# Editing a minibinder against flavodoxin

Our starting design is an 85-residue minibinder, set against a flavodoxin from Bacillota.

Target: MVEIVYWSGTGNTEAMASVIEKAVKDEGKEVECVCFENTDADSVAAHDVIIMGCPAMGAEVLEETVVQPFFDELKGKLSGKKVGLFGSYGWGTGEWMENWVAAVKEAGAVFIDPAVIVNGAPEDITDCTALGKAAAALA

Starting design: QFPDMKKLFPNFGPEELEELEKYFIEFLELTARILKKYRAGEEVTKEEVEEFLELVEIFKGGSPDVQMNLRYLERIINRILARQQ

The two are predicted to dock like this:
């Protein structure tokens, strides 16, 4: 089973999560898609294949009130897990995602490369679909 | 790295966009400063609150991403202020 957990501000990251979820289902794998606010680090860490989503906030950081504290707790539980990352941004260059990928790798996860980022709405769903397929193959 | 000022402020002319770029840099700096204080359990100053309120007024009509980030910073400031009581 693939675990998808996300936070979304404008709905763009939520739309990305829905495409990824559909791609996992289309590959015949079980999937759970939940907001960070509706789960906890132990529940997410119970899964072997995890995909996390968060938009770039401010000057390209993770959402600081829910996502960052969640990840701070989760990262000590990621060793050997297969982890993918995604998110949308309104401005910047993708620095938040570069930093998040580095943190996931440093935590000892097997990173599902590449992270998927979209400027604004996910009109081209190719990369989100590919992430879902890659995760399903590892499940 | 602000190639998208027109995208962020779609209803503004070239003269307004140039001035808005300066304020947008100030907004990003204020956001970073407030987030650092939030994580550290520190207080916000009256001057920082006043800076924020000015930016809210200046950025009226900004894109959904701009408005979401303003509401986000407002929420963080309010959480800091609540713990200072």

The binder leans on the target's loops with two helices and its N-terminal loop. Binder L8, F24 and L28 gather around target W91. Farther along helix 1, R39 forms a salt bridge with target E64, while in helix 3, M68 and Y72 flank target M57.

The structures, and the binding verdicts drawn from them, are all computed rather than measured. Each round edits the binder, starting from the best design so far.

## 1. L8P+M68A

L8, in the N-terminal loop, rests on target W91, and M68, in helix 3, covers target G9, T10 and M57. For the L8P+M68A variant, the interface is predicted to bind far worse, so we keep the starting design. No reliable pose emerges. Shrinking two hydrophobic contacts probably costs too much, though we can't divide the blame.

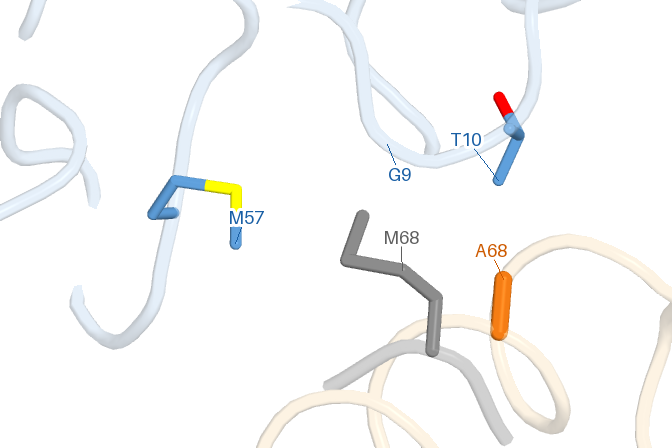
M68A beside target G9, T10 and M57, with the old side chain gray, the new one orange and target residues blue. Dashes in these pictures mark polar contacts in a single prediction; the text goes by what most predictions agree on, which may be fewer bonds.

## 2. D65E

D65, in helix 3, lies against target G90 and W91. The way I see it, D65E is a predicted non-event for binding, and we leave it behind. The longer acid only grazes those residues and target T10 and N12. Binder P3 picks up target W91, perhaps compensating.

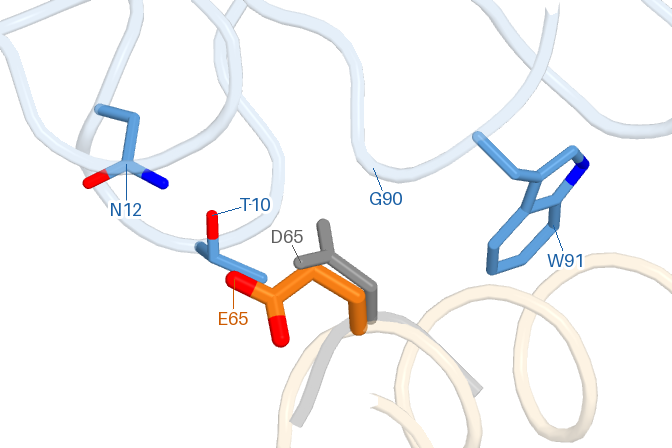
D65E with target T10, N12, G90 and W91.

## 3. T31D+L35I

In helix 1, T31 brushes target G58 and L35 sits against target E64. The T31D+L35I variant's predicted affinity increases, making it the best design so far. D31 skims target G58 and A59, and I35 keeps the old contact. Binder I76 eases off target T65, but binder Y72 gains a hydrogen bond to target E63. That bond may explain the gain, which neither edit can claim alone.

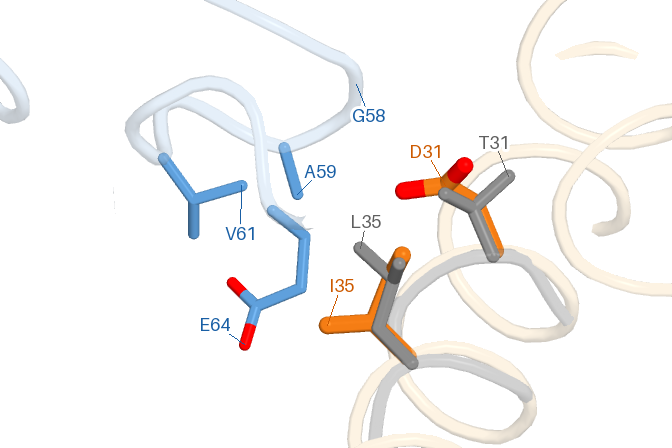
L35I and T31D with target G58, A59, V61 and E64.

## 4. V66L+I76V

In helix 3, V66 lightly touches target W91, as I76 does target T65. V66L+I76V in the binder leaves modelled binding about as it is, so neither edit stays. L66 now presses against target W91, and V76 remains marginal. Binder R79 gains a hydrogen bond to target T65 while binder Y38 leaves target E64, so the shifts may cancel.

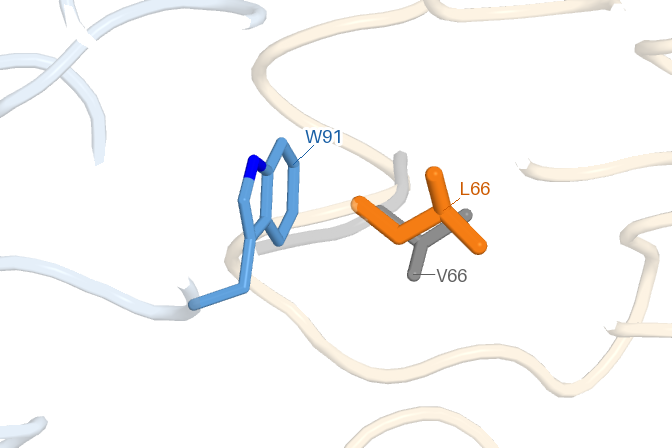
V66L with target W91.

## 5. N69H

N69, in helix 3, hydrogen-bonds to the backbone of target G58 and lies against target W91. The N69H mutation is expected to spare affinity without adding any, and we keep asparagine. Histidine bonds to the backbone of target A56 instead and contacts target M57 and W91. One backbone bond seems to substitute for another.

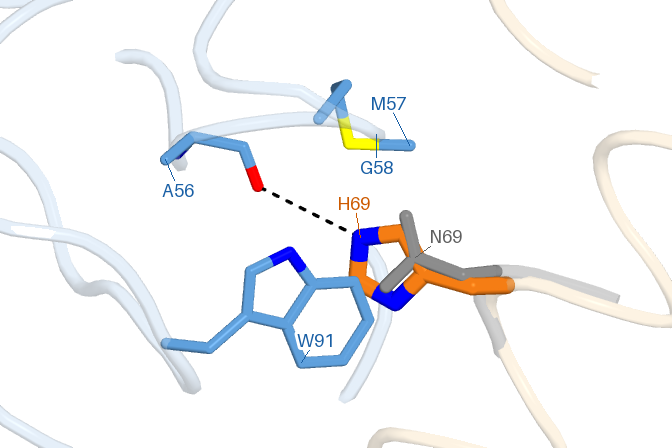
N69H with target A56, M57, G58 and W91.

## 6. Q1R+R39M

Q1, at the N-terminus, grazes target G92 and T93; R39, in helix 1, salt-bridges target E64. For the Q1R+R39M variant, the interface is predicted to bind much as before, and we pass on it. R1 stays peripheral, while M39 gives up the bridge and settles against target T65. The bridge looks replaceable, though new packing, such as binder L28 against target G58, may mask its loss.

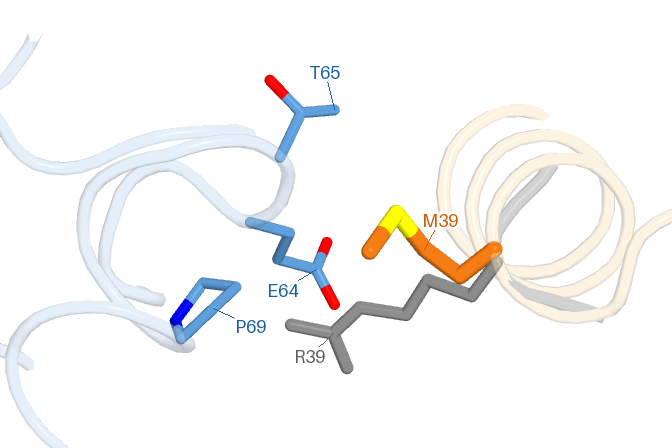
R39M with target E64, T65 and P69, the old binder laid onto the new pose.

## 7. M68Y+R79Y

In helix 3, M68 covers target G9, T10 and M57, and R79 leans on target T65. As I see it, M68Y+R79Y is a predicted loss for binding, so we drop it. Y68 trades target M57 for W7, Y79 finds no lasting partner, and binder R39 loses its packing against target E64. Either rigid ring may fit less well than the flexible chain it replaces.

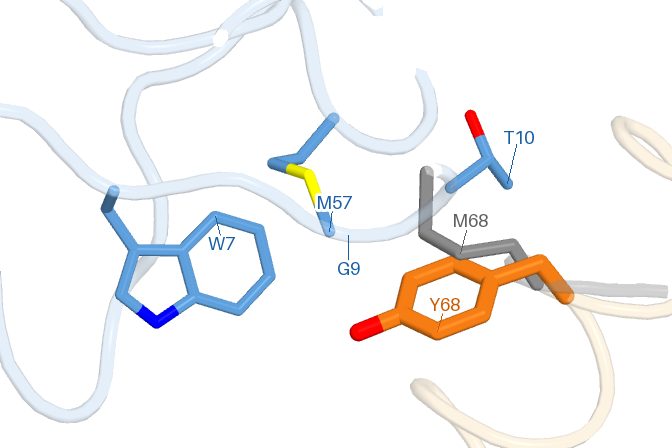
M68Y with target W7, G9, T10 and M57.

## 8. Y72W

Y72, in helix 3, contacts target M57 and E63, hydrogen-bonding to E63 and the backbone of E64 and T65. The Y72W variant's computed affinity increases greatly, and it becomes the best design so far. Tryptophan loses the backbone bonds but keeps the bond to target E63 and spreads across M57, E63 and E64. Binder I76 also returns to target T65. I infer that broader packing outweighs the lost bonds.

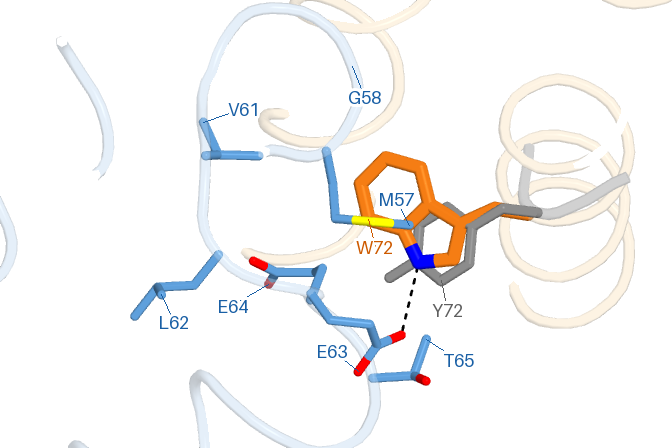
Y72W with target M57, G58 and V61 through T65.

## 9. K7R

K7, in the N-terminal loop, hydrogen-bonds to target N119. K7R in the binder leaves predicted binding essentially as is, so lysine stays. Arginine makes the same bond, suggesting that either long donor serves.

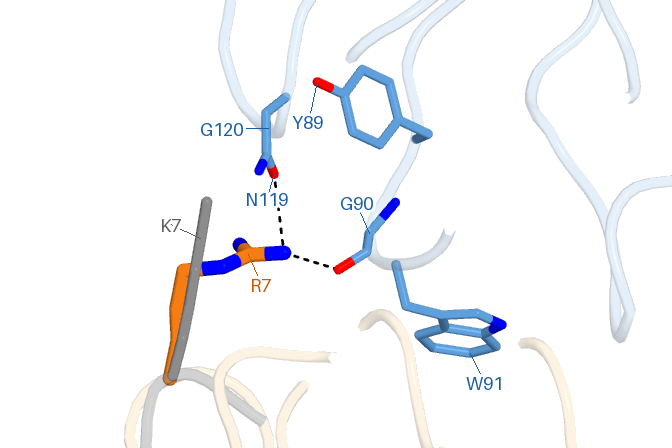
K7R with target Y89, G90, W91, N119 and G120.

## 10. V66L

V66, in helix 3, just reaches target W91, and this time we edit it alone. The V66L mutation leaves expected affinity about level, and we keep valine. Leucine again makes fuller contact with target W91, but that well-surrounded ring may have little more to offer.

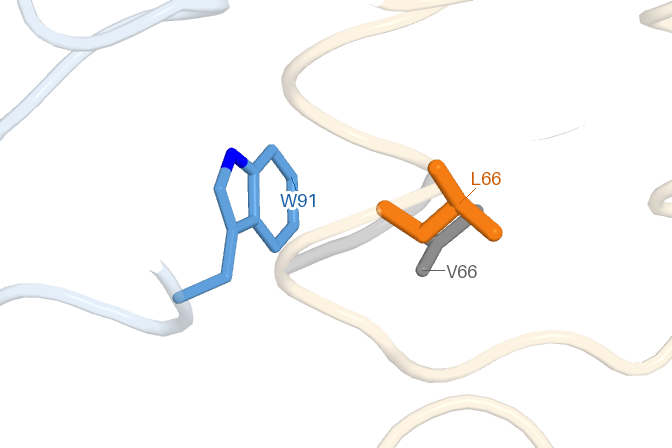
V66L with target W91.

## 11. F24Y+L28I

In helix 1, F24 and L28 both lie against target W91, with L28 also touching target A59. For the F24Y+L28I variant, the interface is predicted to bind far worse, and we discard it. Y24 still meets target W91, and binder F27 joins it, but I28 retains only target A59. Isoleucine's earlier branching may spoil the fit, or tyrosine's hydroxyl may be unwelcome; the pair can't tell us which.

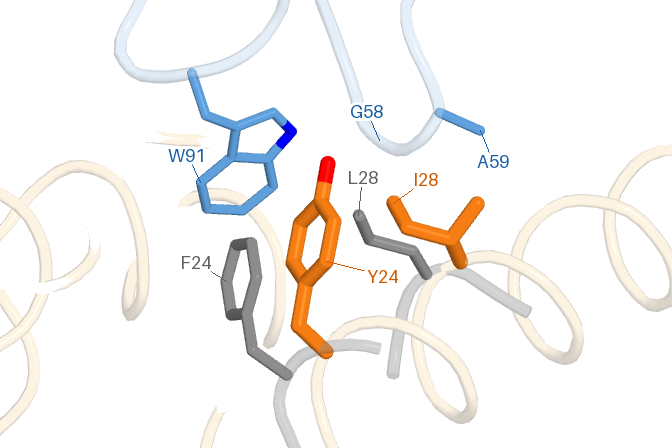
L28I and F24Y with target G58, A59 and W91.

## 12. N69I

We return to N69 in helix 3, bonded to the backbone of target G58 and touching target W91. To my eye, N69I is a loss for modelled binding, so asparagine stays. Isoleucine nestles against target M57, G58 and W91, but its side chain can't hydrogen-bond. Since histidine was tolerated, a polar link to this backbone probably matters.

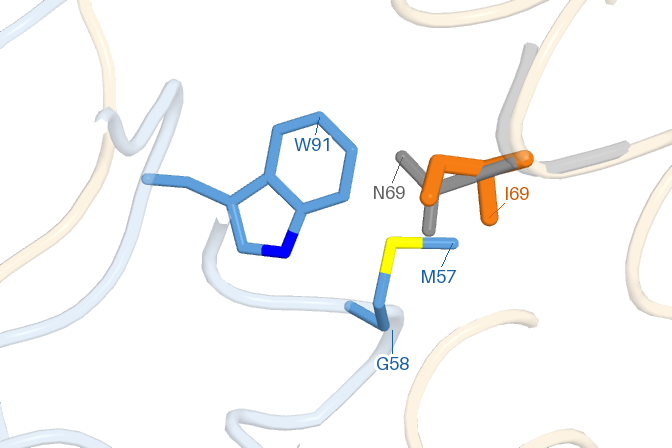
N69I with target M57, G58 and W91.

## 13. W72F

W72, in helix 3, spans target M57, E63 and E64 and hydrogen-bonds to E63. The W72F variant's predicted affinity decreases, and we keep tryptophan. Phenylalanine touches target W7, M57 and E63, but loses both the bond and the E64 contact. Tyrosine offers a donor and phenylalanine none; tryptophan probably leads by combining a donor with the largest ring.

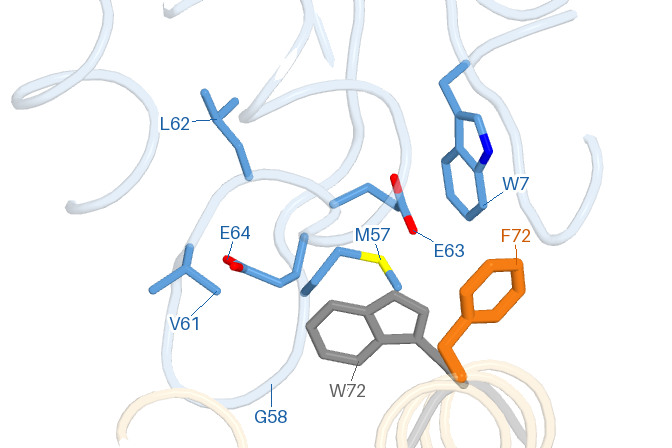
W72F with target W7, M57, G58 and V61 through E64.

## 14. F24L

F24, in helix 1, rests against target W91. F24L in the binder leaves computed binding roughly unchanged and isn't carried forward. Leucine makes no lasting target contact, but binder F2 moves against target W91, and binder Q1 forms a backbone hydrogen bond with target G92. The N-terminal loop apparently fills in.

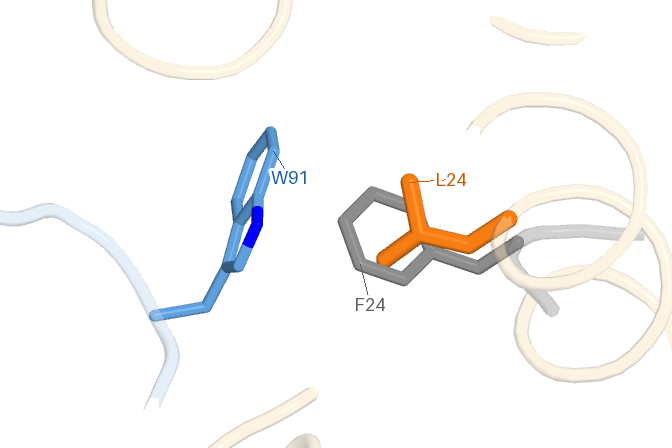
F24L with target W91.

## 15. I35T+M68F

I35, in helix 1, contacts target E64; M68, in helix 3, covers target G9, T10 and M57. The I35T+M68F pair is predicted to compromise affinity severely, so we reject it. F68 keeps those partners and adds target W7, while T35 shifts to target V61. Target E64 loses its contacts with binder R39 and W72, and binder D31 comes close, acid facing acid. That disruption is a plausible cause, though either edit could trigger it.

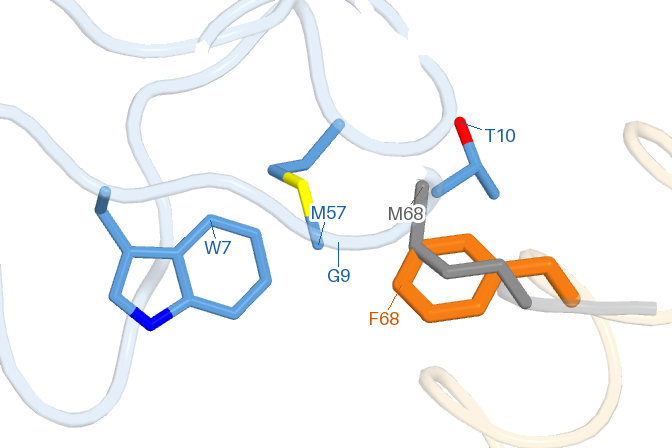
M68F with target W7, G9, T10 and M57.

## 16. P3K+D65E

P3, in the N-terminal loop, now touches target W91, and D65, in helix 3, hydrogen-bonds to target T10. The way I see it, P3K+D65E is a predicted gain for binding, and we keep both. K3 has no steady partner, while E65 bonds to target N12 instead. The longer reach may help, but D65E alone was neutral in an earlier design, and the contacts don't settle the credit.

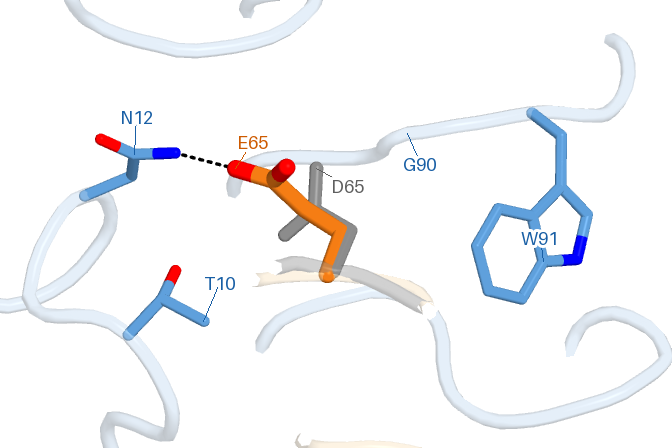
D65E with target T10, N12, G90 and W91.

## What this flavodoxin wants from a binder

The overall best carries P3K+T31D+L35I+D65E+Y72W. It is predicted to bind far better than the start, with a confidently modelled interface.

Final design: QFKDMKKLFPNFGPEELEELEKYFIEFLELDARIIKKYRAGEEVTKEEVEEFLELVEIFKGGSPEVQMNLRWLERIINRILARQQ

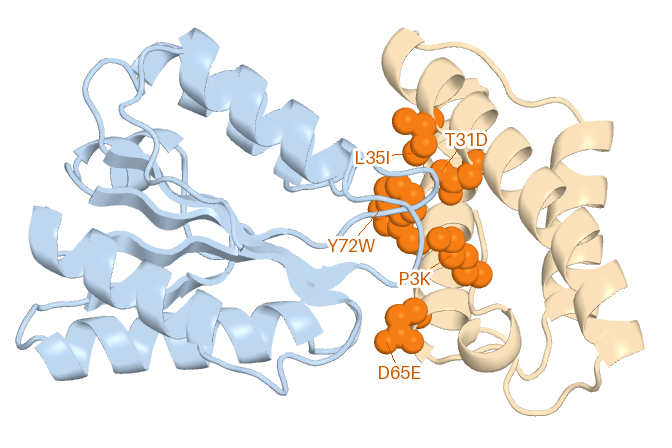
The whole final complex, target pale blue and binder pale orange, with side chains that differ from the start as orange spheres.

The predictions most clearly favor tryptophan at binder position 72, covering target M57, E63 and E64 and hydrogen-bonding to E63. At binder 69, they favor a polar side chain able to bond to the target's backbone, either asparagine or histidine.

They also favor keeping binder L8 and L28 against target W91, M68 over target G9, T10 and M57, and I35 against target E64, although that evidence comes from paired edits. D31 and E65 likewise arrive in favorable pairs. Binder position 7 accepts lysine or arginine facing target N119, and position 24 tolerates leucine.

The predictions discourage side chains that can't hydrogen-bond at binder 69 or 72 and, more tentatively, replacing M68 or crowding target E64 with another acid. Extra contact alone, as with binder L66 against target W91, brings no predicted reward.